# Tuning a minibinder against a bacterial DUF59 protein

The target is a bacterial DUF59 domain-containing protein.

Target sequence: MSEEKKSDAQEITVETVREALRAVMDPELHLDVITLGLIESIDLEAEPVDVKMLLTTPFCPYGPWLVQQVKDVAEHACGRAVKVEVLPKQWSPEMMEDPSLLGFF

Starting binder: GYFYEDPDFLELARNFEKYSREELIRRMMRIIYRFMRENGIDEGYTEKEIYNMAIVEVIRIRNLYEEIMRAAQ

Here is the predicted structure of the unmutated complex.
């Protein structure tokens, strides 16, 4: 029983949430969290929605603020409660979409 | 301590243009190693991980320096 769907409404997928998260900027590197590769995973089947992320260094005083921005934007994008977990994994430039965007290489 | 108040970090930030890229990274790695040791946060990070942290901090200094230069126009 398959229905042909024509819809102007955007379906919520991991990809749509990731694109929304491009609005979340790292205030010190001036790049968004998706470009930097800081969003490790988004689990839409969890309740609350589970987002796992990294921070670029352990020293950054903006870490808690950035985590809250990720939570808020993801919640707005999916319309559901979101839990964000910061992983102990250390970020590296190779995790970026394009490491040359750091402007250092 | 607070990493961004470290006198050697501040000296590096104030004198950013005096150092080559290699020297900036080398000095930043030393500051990071020292800070971690003094604050008990050396959790067995590899040299590559410390290098990557140093890259981030050098970029942070560059961005701050450029902001200061724009404001001084």

Nothing here is measured in a lab: every structure and every outcome is a computed prediction.

## Helix 3 and the binder's N-terminal loop

N63W comes out behind the starting design, our template, in predicted affinity. On the binder's helix 3, N63 hydrogen bonds to the backbone of target E28 and rests against H30. The tryptophan variant cannot be placed reliably on the target, perhaps because the large ring crowds this loop.

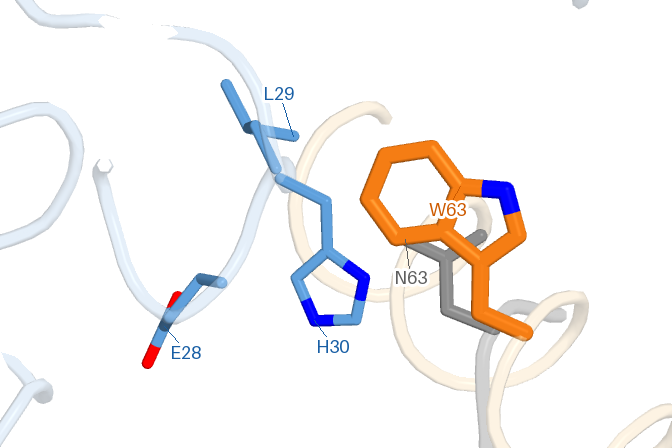
N63W beside target E28, L29 and H30, with the old side chain in gray, the new one in orange and the target's residues in blue. Each close-up shows one of several predicted models, with close polar atoms joined by dashes; a bond that most other predictions lack is treated as absent in the text.

After Y4V+M53Q, the modelled interface is plausibly less stable. Binder Y4, in the N-terminal loop, lies against target F59 and P61, while M53 on helix 3 meets T57, P58, F59 and Q90. The variant has no dependable bound structure. Both swaps reduce the nonpolar surface offered to F59, but their effects cannot be separated.

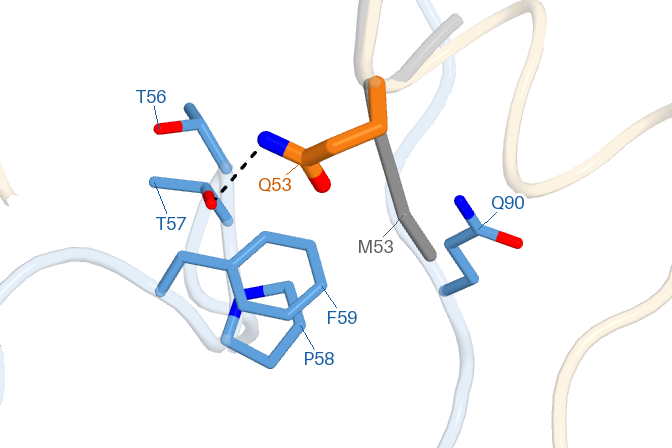
M53Q with target T56, T57, P58, F59 and Q90.

E49Y is predicted to be detrimental to binding. Tyrosine touches target Q90 as the helix 3 glutamate does, but binder M53 loses Q90 and binder Y2 loses P61. The bulkier ring may disturb how the binder sits.

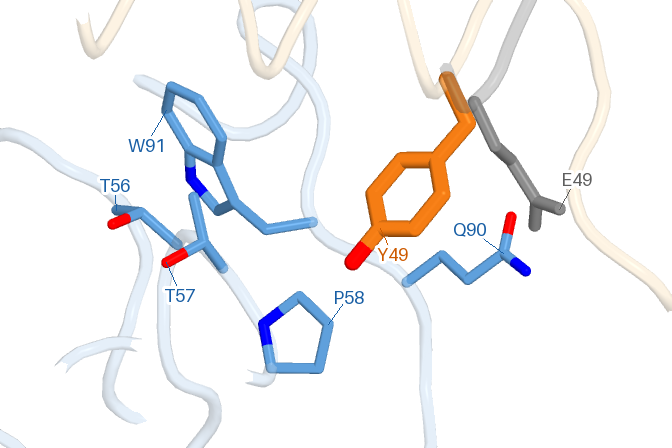
E49Y with target T56, T57, P58, Q90 and W91.

## Around the target's F104 and T57

With I25F, predicted affinity holds steady. I25, on the binder's helix 2, touches target F104, and phenylalanine extends that contact to F105. The extra aromatic contact brings no evident gain, so the template keeps isoleucine.

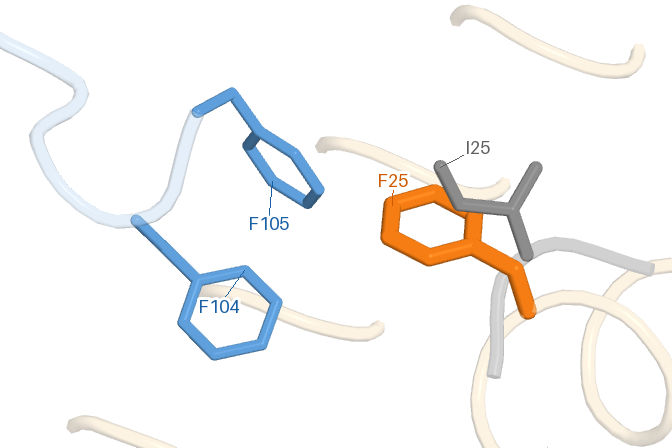
I25F with target F104 and F105.

R21M+N63L comes out even with the template in predicted affinity. On helix 2, M21 still touches target F104 but lacks the arginine's hydrogen bond to its backbone. L63 gives up the bond to E28 and lies against L29 and H30, while binder V58 loses F104. Nonpolar contact may offset the lost bonds, though neither swap is isolated.

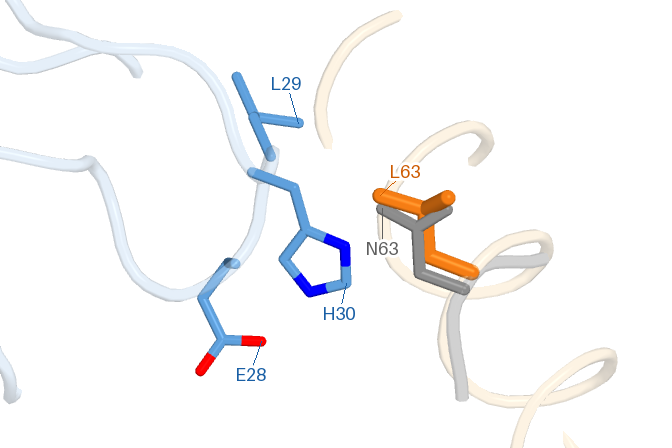
N63L with target E28, L29 and H30.

The modelled interface after E57Q is plausibly as stable as before. On helix 3, E57 hydrogen bonds to target T57, whereas glutamine leans against F59 instead. Binder Y2 also loses P61. Neither the charge nor that hydrogen bond appears essential.

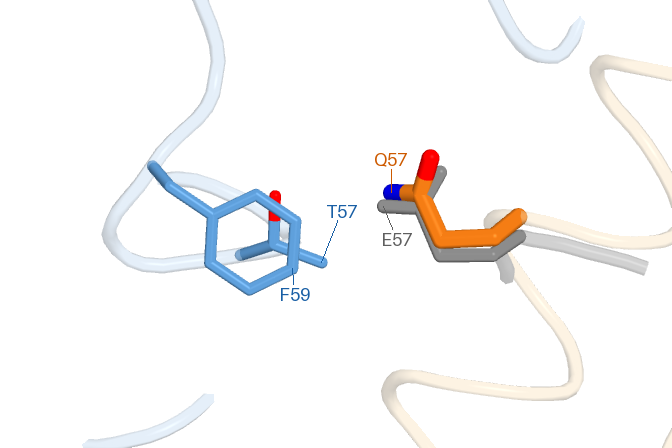
E57Q with target T57 and F59.

N52A is predicted to be neutral for binding. The helix 3 asparagine touches target S92 and P93, and alanine retains only S92. The P93 contact seems to contribute little, or alanine's preference for helices may compensate.

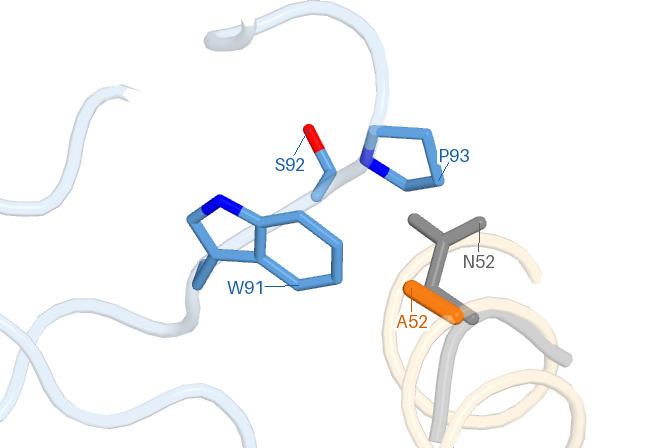
N52A with target W91, S92 and P93.

E57I+V58T leaves expected affinity about where it was. I57 trades the hydrogen bond to target T57 for contact with F59, and T58, similar in shape to valine, stays against F104. Hydrogen bonds appear from binder R60 to target T56 and from binder E67 to H30, with no net benefit. The template is still the starting design.

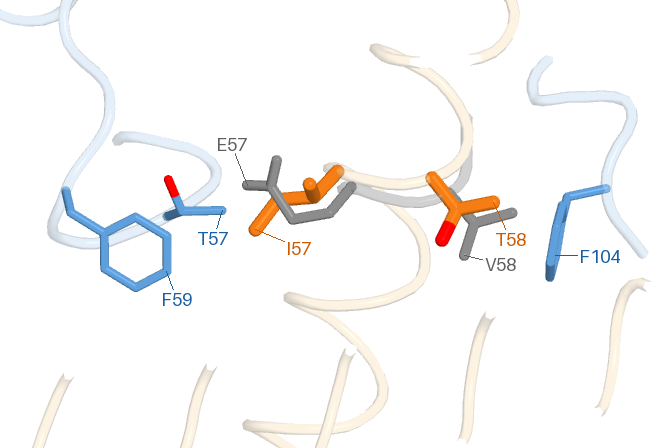
E57I+V58T with target T57, F59 and F104.

M36K falls behind the template in predicted affinity. M36, on helix 2, is among the nonpolar binder residues surrounding target F59, and with lysine the complex no longer models convincingly. A likely reason is the cost of bringing a charged group into this greasy pocket.

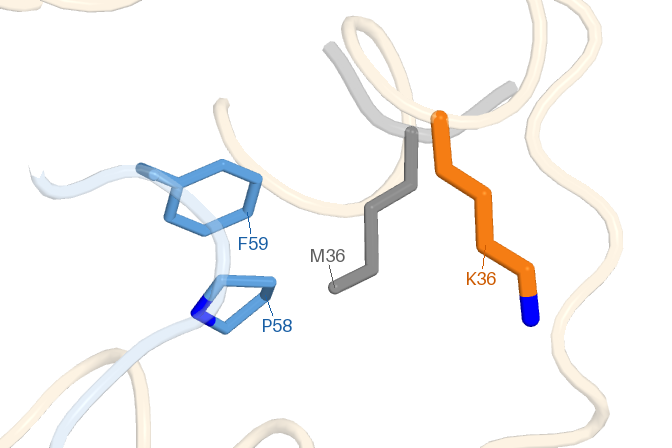
M36K with target P58 and F59.

After R21E, the computed interface looks about as stable as the template's. Glutamate keeps touching target F104 but loses the arginine's bond to its backbone, and binder R62 loses its bond to the backbone of G103. Since even a charge reversal is tolerated, these bonds seem dispensable.

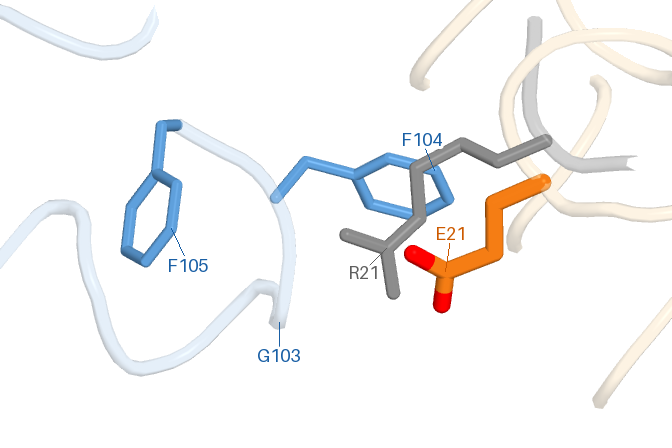
R21E with target G103, F104 and F105.

## Helix 3 opposite the target's P58, Q90 and S92

N52M is predicted to harm binding. Where asparagine fits against target S92 and P93, methionine leaves the binder without a trustworthy placement. Given that alanine is tolerated here, the longer side chain may simply run out of room.

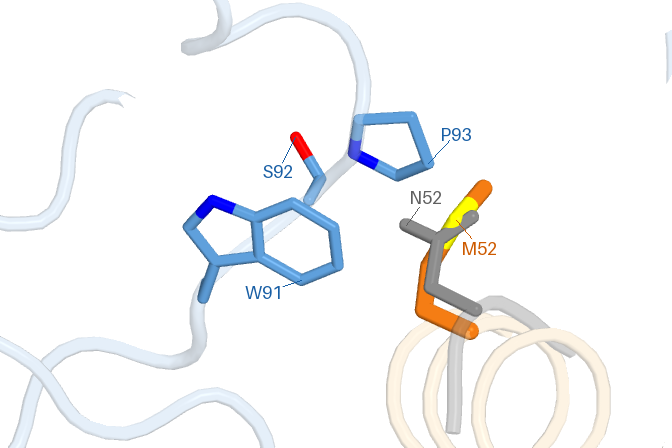
N52M with target W91, S92 and P93.

With M53I, predicted affinity improves, and this variant becomes the template. Isoleucine keeps the methionine's contacts with target P58, F59 and Q90 but no longer reaches T57. The contacts alone don't explain the gain; a compact, less flexible nonpolar side chain may settle more easily against the proline and phenylalanine rings.

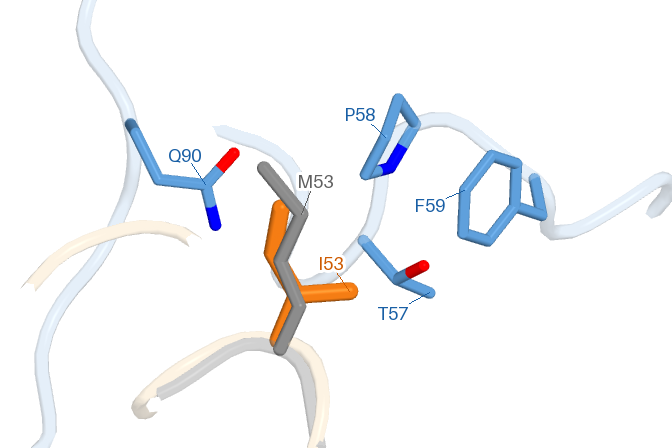
M53I with target T57, P58, F59 and Q90.

I25T+E49D comes out ahead of the template in predicted affinity, and both swaps carry forward. T25 only grazes target F104, which isoleucine contacts steadily, while D49 stays against Q90. A shorter acid may suit that polar neighbor, but no contact is gained and neither swap can take the credit alone.

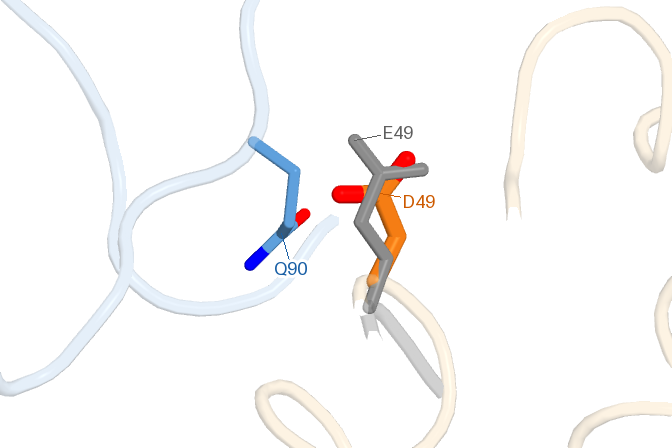
E49D with target Q90.

After D49L, the modelled interface is plausibly far less stable. Aspartate sits against target Q90, but the leucine variant yields no reliable complex. Leucine has a similar branched shape without the charge, so together with the tyrosine result this suggests that position 49 prefers an acid to a hydrophobic group.

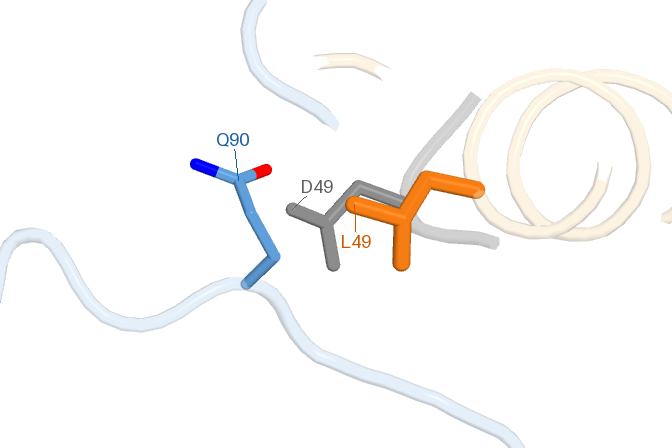
D49L with target Q90.

## Helix 2 and the target's F59 and L102 patches

E22A is predicted to make little difference to binding, and the template keeps its glutamate. Neither side chain at this helix 2 position makes lasting contact with the target, which fits the neutral result.

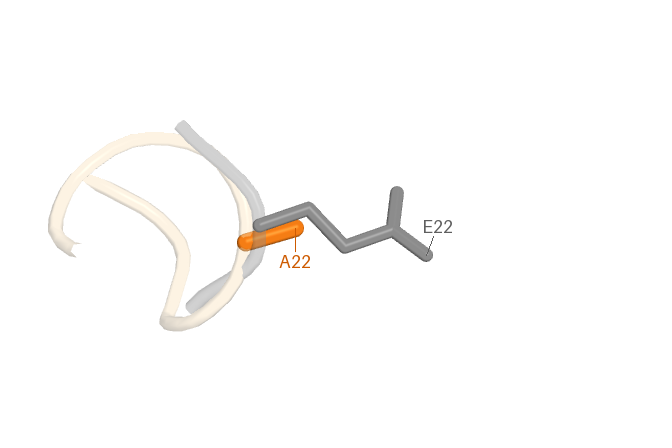
E22A, with no target residue close enough to be drawn.

With M36K+E57I, expected affinity worsens. K36 loses the methionine's hold on target F59, while I57 touches F59 in place of the bond to T57. New contacts from binder I53, I55 and V56 to target T57, P93 and L29, respectively, do not rescue it. Lysine is the likelier cause, since it also hurts alone and E57I is tolerated alongside V58T.

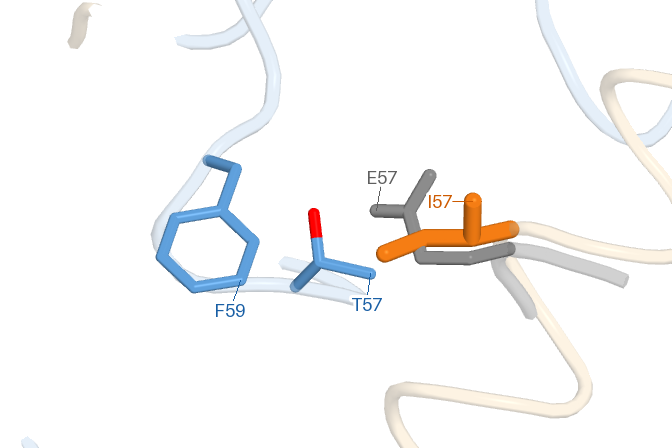
E57I with target T57 and F59.

I59K comes out far behind the template in predicted affinity. On helix 3, I59 nestles among target L29, L102 and F104. Lysine keeps the leucines but loses F104, and binder R62 loses its bonds to the backbone of L102 and G103. Binder I55 picks up P93 and L102, and V56 picks up L29, yet this apparently cannot pay for a charge in a hydrophobic pocket.

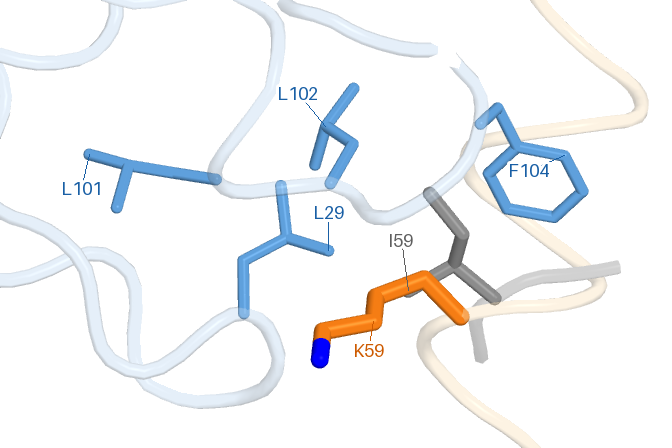
I59K with target L29, L101, L102 and F104.

After I41M, the modelled interface is plausibly more stable, and the swap is kept. From the loop between the binder's helices 2 and 3, I41 hardly reaches target F59, whereas methionine makes steady contact. Its longer, flexible side chain probably fills out the pocket around the ring.

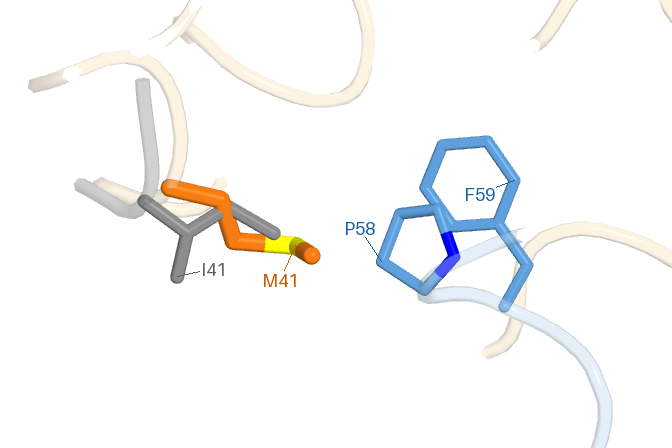
I41M with target P58 and F59.

## What this target wants from a binder

The best design carries I25T+I41M+E49D+M53I. It is predicted to bind far better than the start, with a confidently modelled interface.

Final binder: GYFYEDPDFLELARNFEKYSREELTRRMMRIIYRFMRENGMDEGYTEKDIYNIAIVEVIRIRNLYEEIMRAAQ

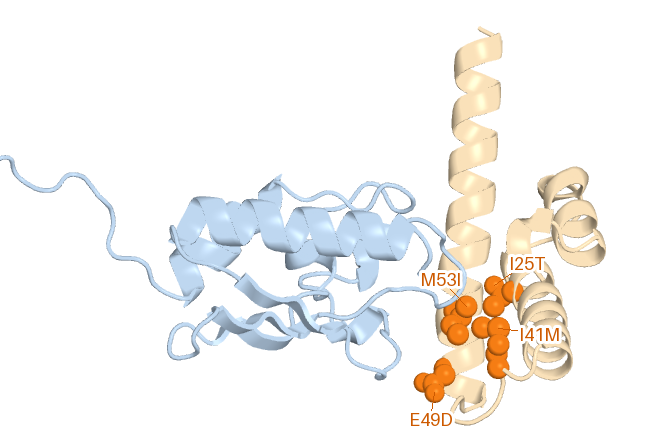
The final complex, with the target in pale blue, the binder in pale orange and the side chains that differ from the start as orange spheres.

The predictions favor a close, nonpolar enclosure for target F59, built here from binder F3, Y4, I32, F35, M36, M41 and I53. Methionine is preferred for its apparent reach at 41, and compact isoleucine at 53. The other hydrophobic anchor is binder I59, set among target L29, L102 and F104. Lysine is disfavored at both 36 and 59, especially 59.

Opposite target Q90, the predictions favor an acid at binder position 49 over leucine or tyrosine, with aspartate's advantage over glutamate seen only alongside I25T. Position 52 is best kept small, as asparagine or alanine. Position 63 accepts asparagine, or leucine in a paired swap, but not tryptophan.

Binder positions 21, 22, 25 and 57 look forgiving, and extra aromatic bulk at 25 earns nothing. Binder V56 against target T56, T57 and W91, and the salt bridge from binder R60 to target E28, are present at both start and finish, but neither residue is ever swapped, so their importance is untested. Overall, the predictions favor filling the nonpolar pockets snugly, keeping charge out of them, and avoiding bulky side chains at 49, 52 and 63.